Biochemist: This site on a DUF2480 family protein mixes exposed hydrophobic side chains with charged ones. How does a minibinder cover the greasy parts without stranding the charges away from water?

The target sequence is: MANHEIINKVAQSSLITFNLEDYFPAKVGEIDIAQFLDQGLLLREKEYRAALKTIDFKPFNNSVVRIHCSSDAILPAWASILVAAKLGEHKIQCFWAGTESEFYSQYYRWKLSHINWDEFHGKPVIIKGCGNSKIPQDAYIHAVGVLNGIAKKISYGEACSSVPLR

The starting binder is: SSEYTEEERDDYIVQIFKRAAQKYVRALGDPAAAEETRQKFLHLYLEIESPLVKRRSLEAYLRVVRAAQ

Folding the sequences together gives this model.
Amino acid sequence: MANHEIINKVAQSSLITFNLEDYFPAKVGEIDIAQFLDQGLLLREKEYRAALKTIDFKPFNNSVVRIHCSSDAILPAWASILVAAKLGEHKIQCFWAGTESEFYSQYYRWKLSHINWDEFHGKPVIIKGCGNSKIPQDAYIHAVGVLNGIAKKISYGEACSSVPLR
Amino acid sequence: SSEYTEEERDDYIVQIFKRAAQKYVRALGDPAAAEETRQKFLHLYLEIESPLVKRRSLEAYLRVVRAAQ
């Protein structure tokens, strides 16, 4: 009786919660290329380069930036690349995403590929569900894929009411 | 080297006038919207310096407009 209770407490004490909300970006920026279009149609290369040089990037510090074009205008291939190069000069991470949903999918794919998973090795892990609707289903699937190769056990939910995954 | 880049710029400009014509055609049911899109076309058209690109852009625009009639 006492041994089973001690063993259960030890098992629960080794349980690690993986919570995708812990990786949610603290700050998100946006650059809409449509703002640079002449008549909402034409991106003029020289004026565009000049405009990018005048942007104050301080508001984007410590943020992840979504690059998109809200207009249905045709963009030359270099349009998004020039913005990405400029953000890179300031060490600002960015993604091209036509929707906010796509942006968070790309962000989590990148973020989860760059964190250290070592603490989960050989451990029972619960992937915590959350109420933040901006966290994409892709992020949960990615986390399962990584943990499936390293964790002792994976579940979804809460410690006392979880769904075994394997 | 610069010939490739210049051709890409010319082709991009011509594509913009094709798109402008498509927007004009979509706006035909609203005279104010159609006039606005036509004025944007004219503004960009008059600024084209290359006679060849100017002609190609007008032809692309008119081809789309005529096909809708």

Structural biologist: We can compare variants, each against the best so far, which I call the parent sequence. Every structure and effect here comes from computational prediction, not measurement.

Biochemist: The first trial is L44K. In binder helix 2, L44 lies against target D38, Q39, L41 and L42. What happens?

Structural biologist: Predicted binding is much weaker, with no reliable placement of the binder. A charge is probably costly beside those target leucines.

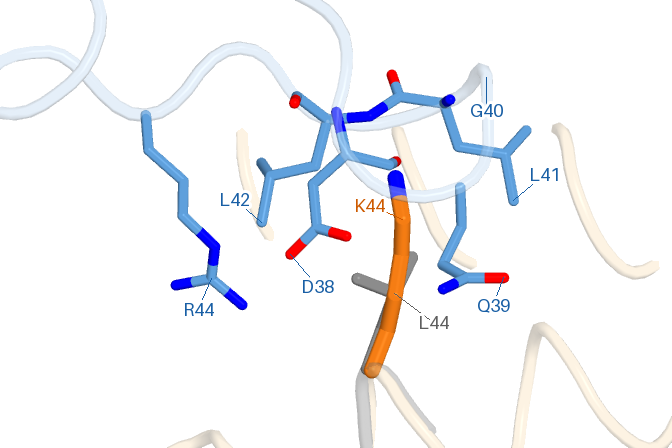
L44K overlaid on the parent pose near target D38, Q39, L41 and L42, with the old side chain gray, the new orange and target residues blue. In every panel, a dashed line is a polar contact in that particular model; the text goes by what most predictions agree on, which may be fewer bonds.

Biochemist: What about K40Y? That binder lysine rests on target Q39.

Structural biologist: It is predicted to be very harmful. No trustworthy pose emerges, so contacts cannot tell us why.

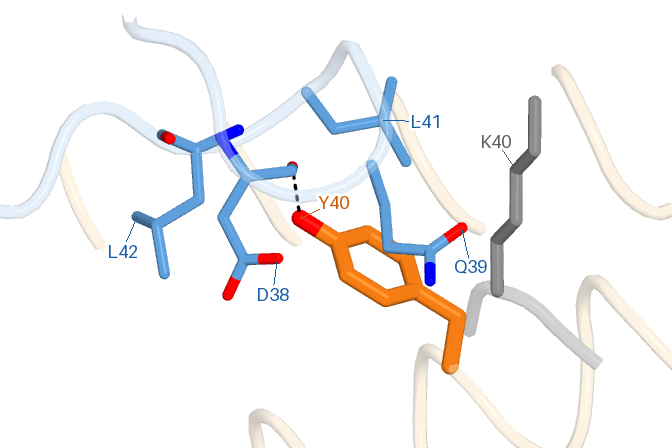
K40Y near target D38, Q39, L41 and L42.

Biochemist: Suppose we pair A20W, where helix 1 grazes target L41, with L44I, beside target L41 and L42?

Structural biologist: Predicted binding is sharply reduced, and the pose is uncertain. Tryptophan may crowd the interface, or isoleucine's branching may fit poorly; this trial cannot separate them.

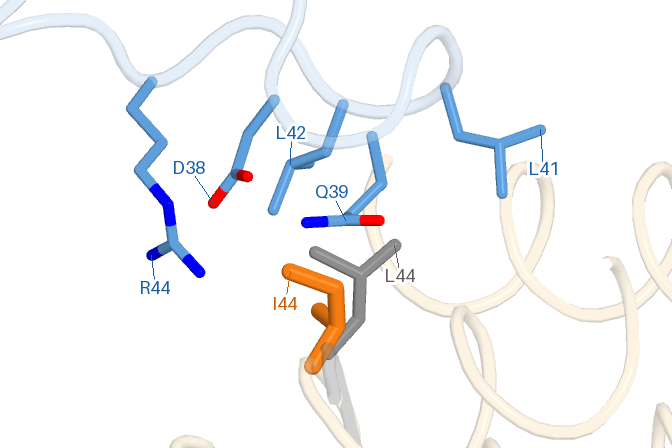
L44I overlaid on the parent pose near target Q39, L41 and L42.

Biochemist: And L44I with Y12L? Binder Y12, in helix 1, touches target L42, I74, L75 and P76 and hydrogen-bonds to the backbone of L43 and I74.

Structural biologist: The pair is predicted to weaken binding greatly, leaving no convincing pose. Leucine cannot make tyrosine's side-chain hydrogen bonds, though either change could be responsible.

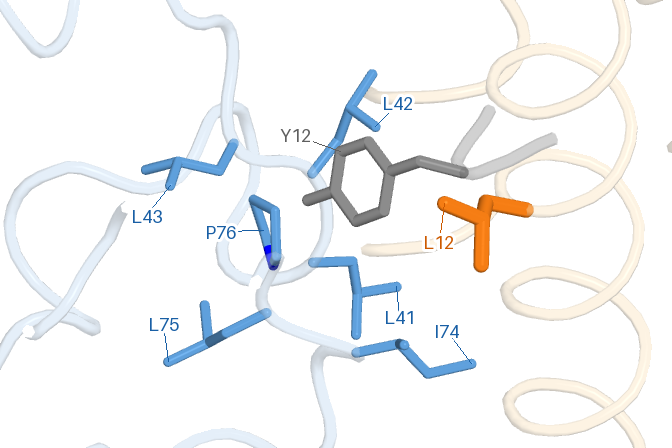
Y12L near target L42, L43, I74 and P76.

Biochemist: R9E reverses a helix 1 charge that forms a salt bridge with target E45. Does that matter?

Structural biologist: Predicted binding is essentially unchanged, although two negative charges now sit close together. Perhaps water screens them. The parent sequence stays.

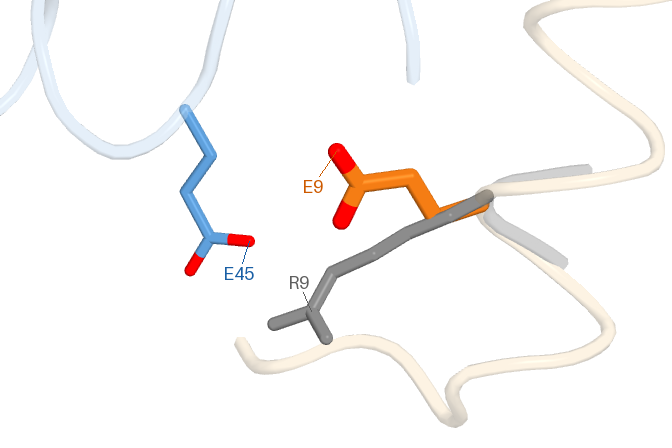
R9E beside target E45.

Biochemist: Next come I16H and K40F. Binder I16, in helix 1, contacts target L41 and L42, while binder K40 meets target Q39.

Structural biologist: Together they are predicted to be very harmful, and the binder has no dependable pose. Histidine may be too polar for the leucines, but the ring at binder position 40 is also suspect, given K40Y.

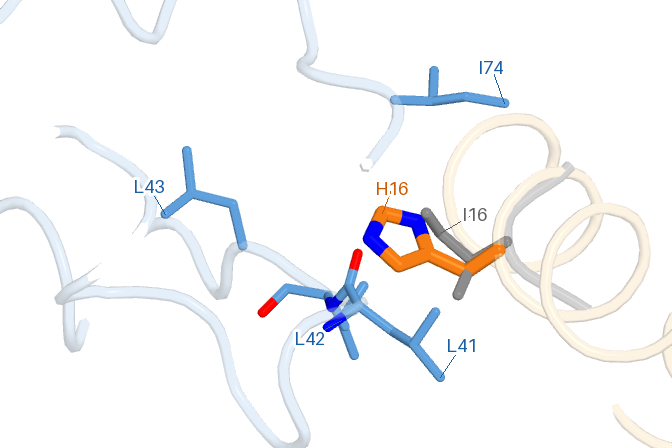
I16H overlaid on the parent pose near target L41, L42, L43 and I74.

Biochemist: What does E3Y do? That glutamate, in the binder's N-terminal loop, has no lasting target contact.

Structural biologist: Predicted binding is much stronger, and this becomes the parent sequence. Y3 nestles against target E45, R49, W78 and L82, with a backbone hydrogen bond to E45. Its neighbors engage too: binder S1 and S2 hydrogen-bond to target R49 and E45, respectively, and binder Y4 reaches target P76. Binder R9 loses its salt bridge and Y12 its contact with target L75. The ring probably anchors a loose tail by covering nonpolar surface.

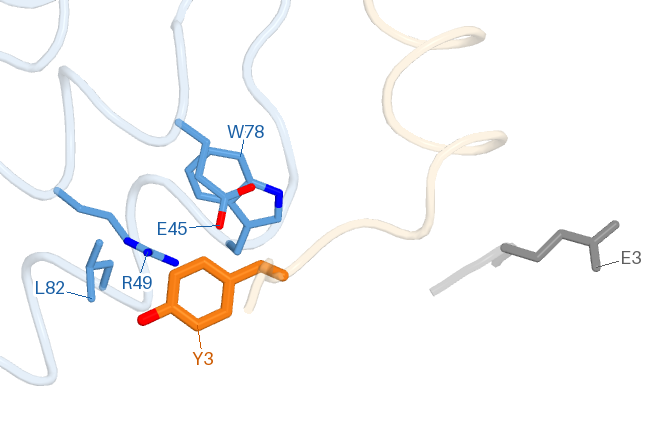
E3Y near target E45, R49, W78 and L82, with the old binder overlaid on the new pose.

Biochemist: Now take Y4D with L44Y. Binder Y4 lies on target P76 and W78, and binder L44 on target D38, Q39, L41 and L42.

Structural biologist: Predicted binding is greatly reduced. Binder Y44 still meets the leucines and hydrogen-bonds to target D38, but D4 finds no stable partner, and Y3 loses its hold on target E45. Loosening the tail may explain it, though the bulkier Y44 could contribute.

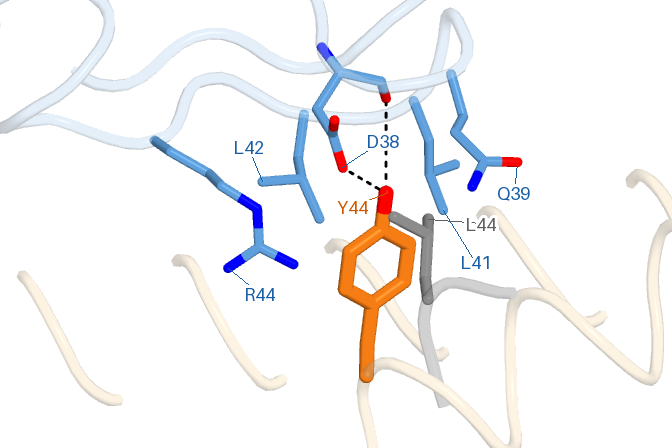
L44Y among target D38, L41, L42 and R44.

Biochemist: How about R19F? This helix 1 arginine touches target I74 and hydrogen-bonds to the backbone of target D72.

Structural biologist: It is predicted to be harmless, but isn't carried forward. Phenylalanine covers target L41, D72, A73 and I74, so added packing may offset the lost bond.

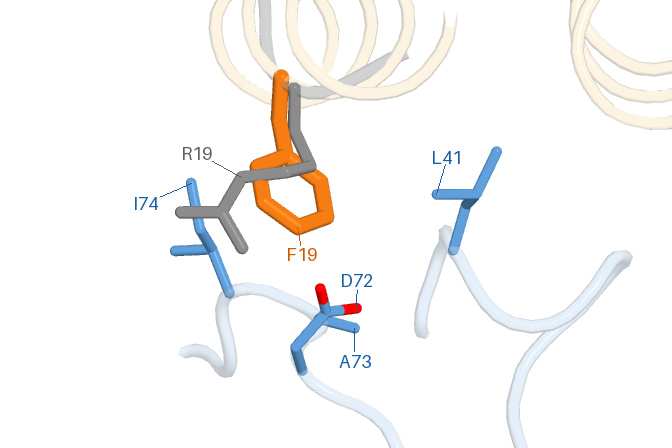
R19F near target L41, D72, A73 and I74.

Biochemist: And Y4M, replacing the binder ring that sits on target P76 and W78?

Structural biologist: That is predicted to be helpful and joins the parent sequence. Methionine retains only the W78 contact, so the contacts don't explain the gain. Its flexible, nonpolar chain may simply fit more comfortably.

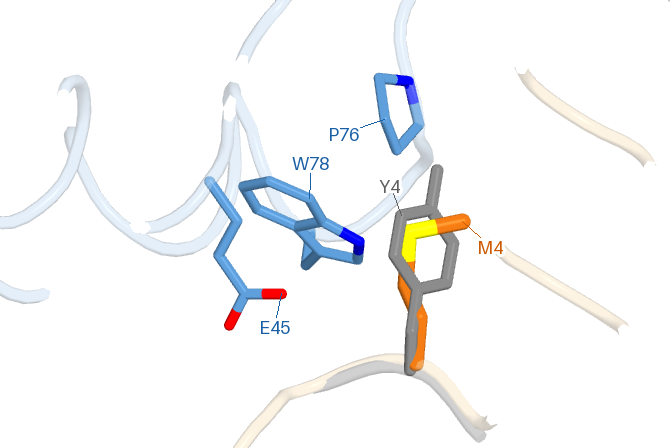
Y4M near target E45, P76 and W78.

Biochemist: Consider Y3T with R26L. Binder Y3 contacts target E45, R49, W78 and L82, while R26, in binder helix 1, forms a salt bridge with target D72.

Structural biologist: These changes are predicted to weaken binding substantially. Threonine hydrogen-bonds to E45 and touches W78 but misses R49 and L82. Binder L26 has no steady partner, and Y12 stops packing against target I74. Losing the ring, the salt bridge or both could account for it.

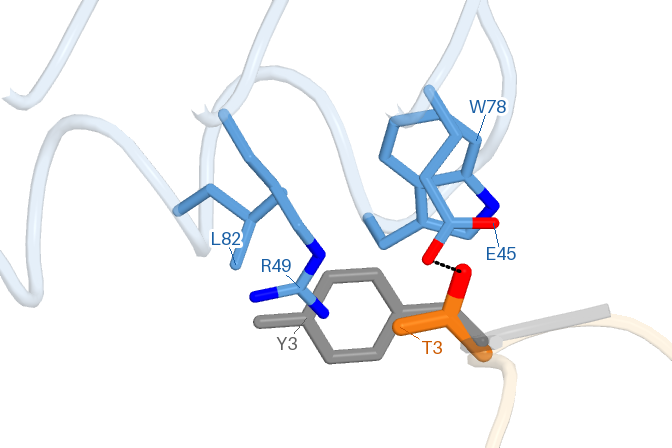
Y3T near target E45, R49, W78 and L82.

Biochemist: What of Q15L and Q22E in helix 1? Q15 only brushes target I74, and Q22 makes no consistent contact.

Structural biologist: Predicted binding is about the same, so neither is kept. Binder L15 settles against I74 while Y12 loses that packing, possibly an even trade. E22 remains unengaged.

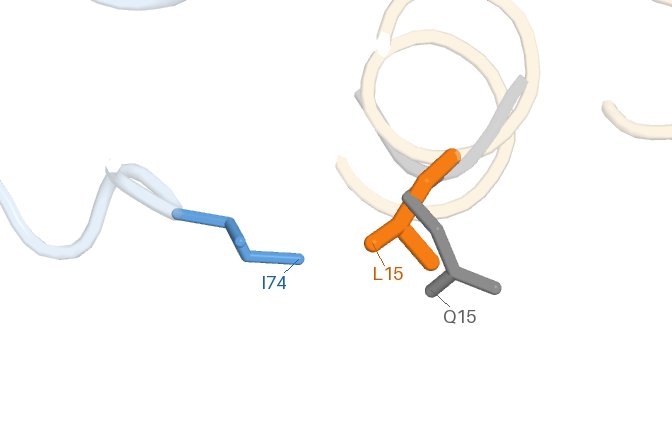
Q15L beside target I74.

Biochemist: In helix 2, H43N replaces a histidine that leans on target Q39. What follows?

Structural biologist: The change is predicted to be harmless, and the parent sequence stands. Asparagine touches Q39 and hydrogen-bonds to it, suggesting that either polar side chain suits this amide.

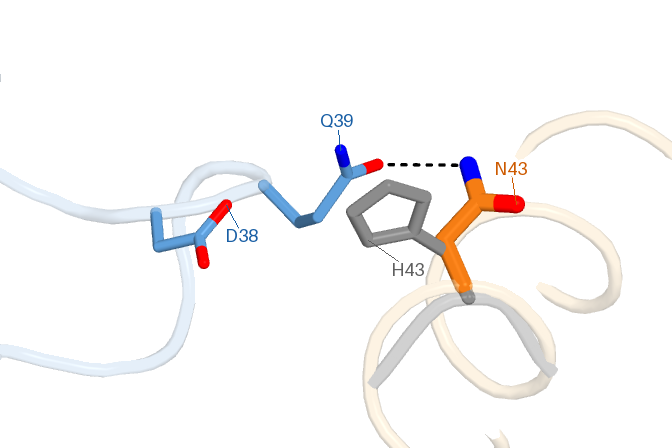
H43N beside target D38 and Q39.

Biochemist: Then I16V with K23L, both in helix 1? I16 meets target L41 and L42; K23 touches L41 and forms a salt bridge with target D72.

Structural biologist: Predicted binding is improved, and both enter the parent sequence. V16 keeps both leucine contacts, and L23 rests against D72. Binder M4 now reaches target P76, and binder Y12 regains target L75. The binder may seat more snugly, but neither change can be credited alone.

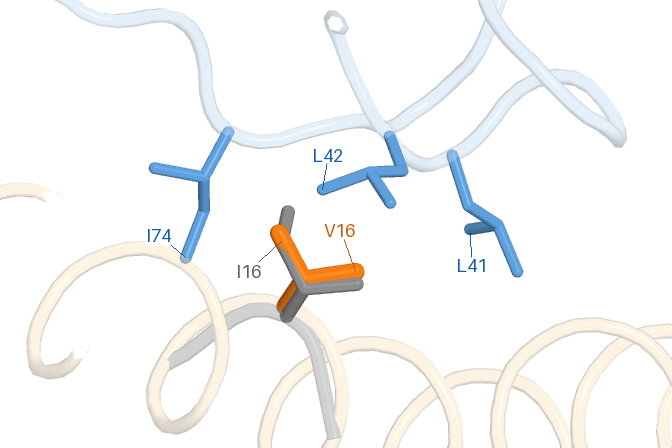
I16V near target L41, L42 and I74.

Biochemist: What if Y3N replaces the binder ring lying against target E45, R49, W78 and L82?

Structural biologist: Predicted binding is weaker. Asparagine merely skims E45 and R49, binder S1 loses its bond to R49, and M4 leaves target P76. A small polar group apparently cannot hold the tail as the ring does.

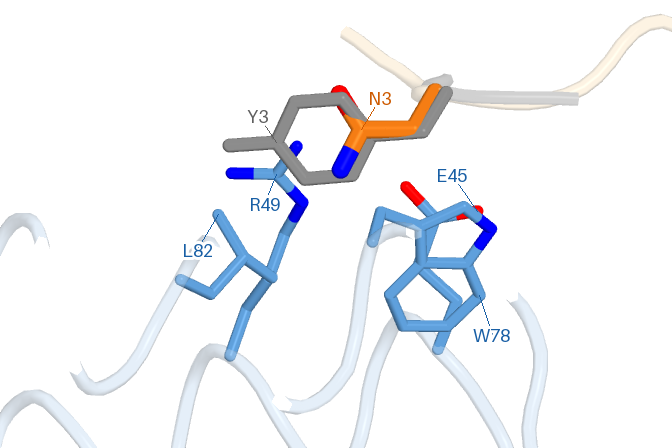
Y3N near target E45, R49, W78 and L82.

Biochemist: And R26K, at the binder's salt bridge with target D72?

Structural biologist: Predicted binding is effectively unchanged, and arginine stays. Lysine hardly reaches D72, so a close salt bridge seems dispensable, at least while the positive charge remains.

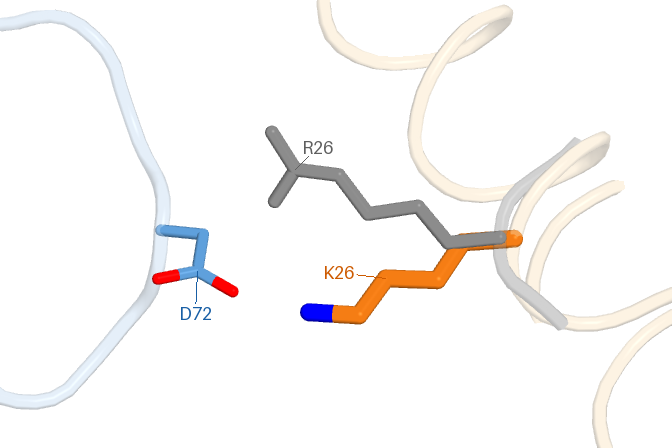
R26K beside target D72.

Biochemist: L23V shortens the binder side chain resting on target D72. How does it fare?

Structural biologist: It is predicted to be harmless, though leucine is retained. Valine still touches D72, and binder R19 swaps its hydrogen bond there for packing. Either aliphatic residue appears adequate.

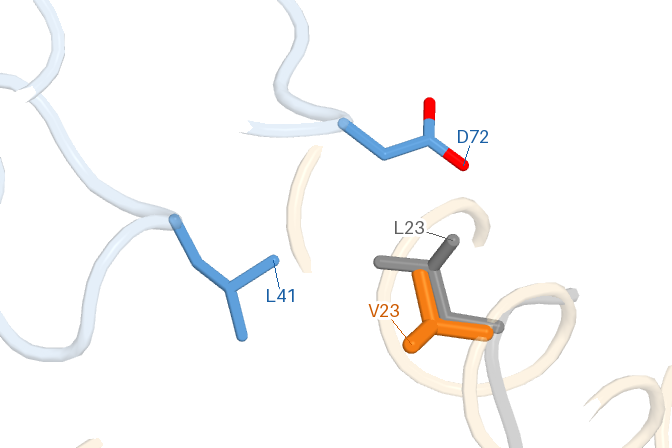
L23V near target L41 and D72.

Biochemist: What about Y12L alone? Binder Y12 now contacts target L42, L43, I74, L75 and P76, with hydrogen bonds to the L43 and I74 backbone.

Structural biologist: It is predicted to be very harmful. Leucine keeps only the P76 contact, and binder M4 slips off that proline. Tyrosine probably bridges the two target loops, its ring covering hydrophobic side chains while its hydroxyl satisfies backbone groups.

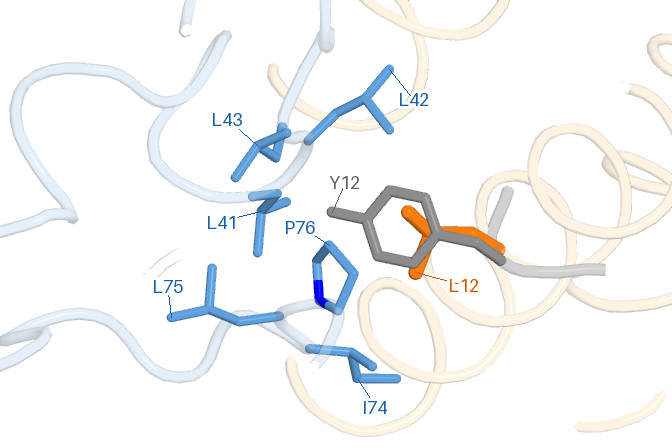
Y12L among target L42, L43, I74, L75 and P76.

Biochemist: Which design ranks best overall?

Structural biologist: The one carrying E3Y, Y4M, I16V and K23L, whose predicted binding is much stronger than the starting binder's, with a confidently modelled interface.

Its sequence is: SSYMTEEERDDYIVQVFKRAAQLYVRALGDPAAAEETRQKFLHLYLEIESPLVKRRSLEAYLRVVRAAQ

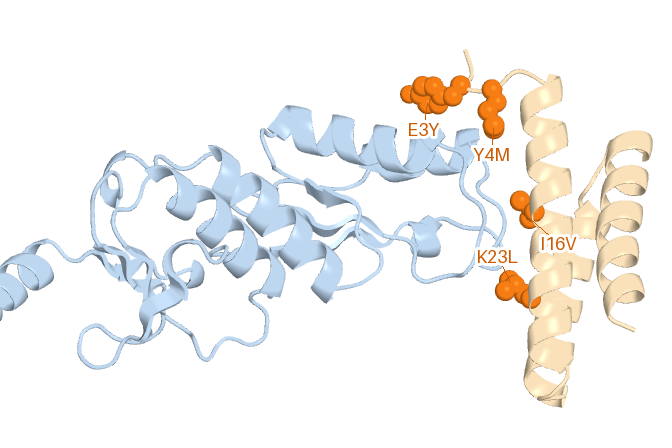
The final complex, with the target pale blue, the binder pale orange and side chains that differ from the start as orange spheres.

Biochemist: So what does this target want from a binder?

Structural biologist: The predictions favor two binder tyrosines: Y3 against target E45, R49, W78 and L82, and Y12 between the target loops bearing L43 and I74. They also favor methionine at binder position 4, over target P76 and W78, and aliphatic residues at binder positions 16 and 44, over target L41 and L42. Valine at 16 is favored in combination with leucine at 23.

Individual salt bridges appear less important, and binder positions 9, 15, 19, 22, 23, 26 and 43 each tolerate at least one alternative. The predictions argue against small polar residues at 3, leucine at 12, lysine at 44 and tyrosine in place of K40. Aspartate at 4, histidine at 16, tryptophan at 20, leucine at 26, phenylalanine at 40 and isoleucine or tyrosine at 44 also call for caution, although the evidence against them comes only from paired changes.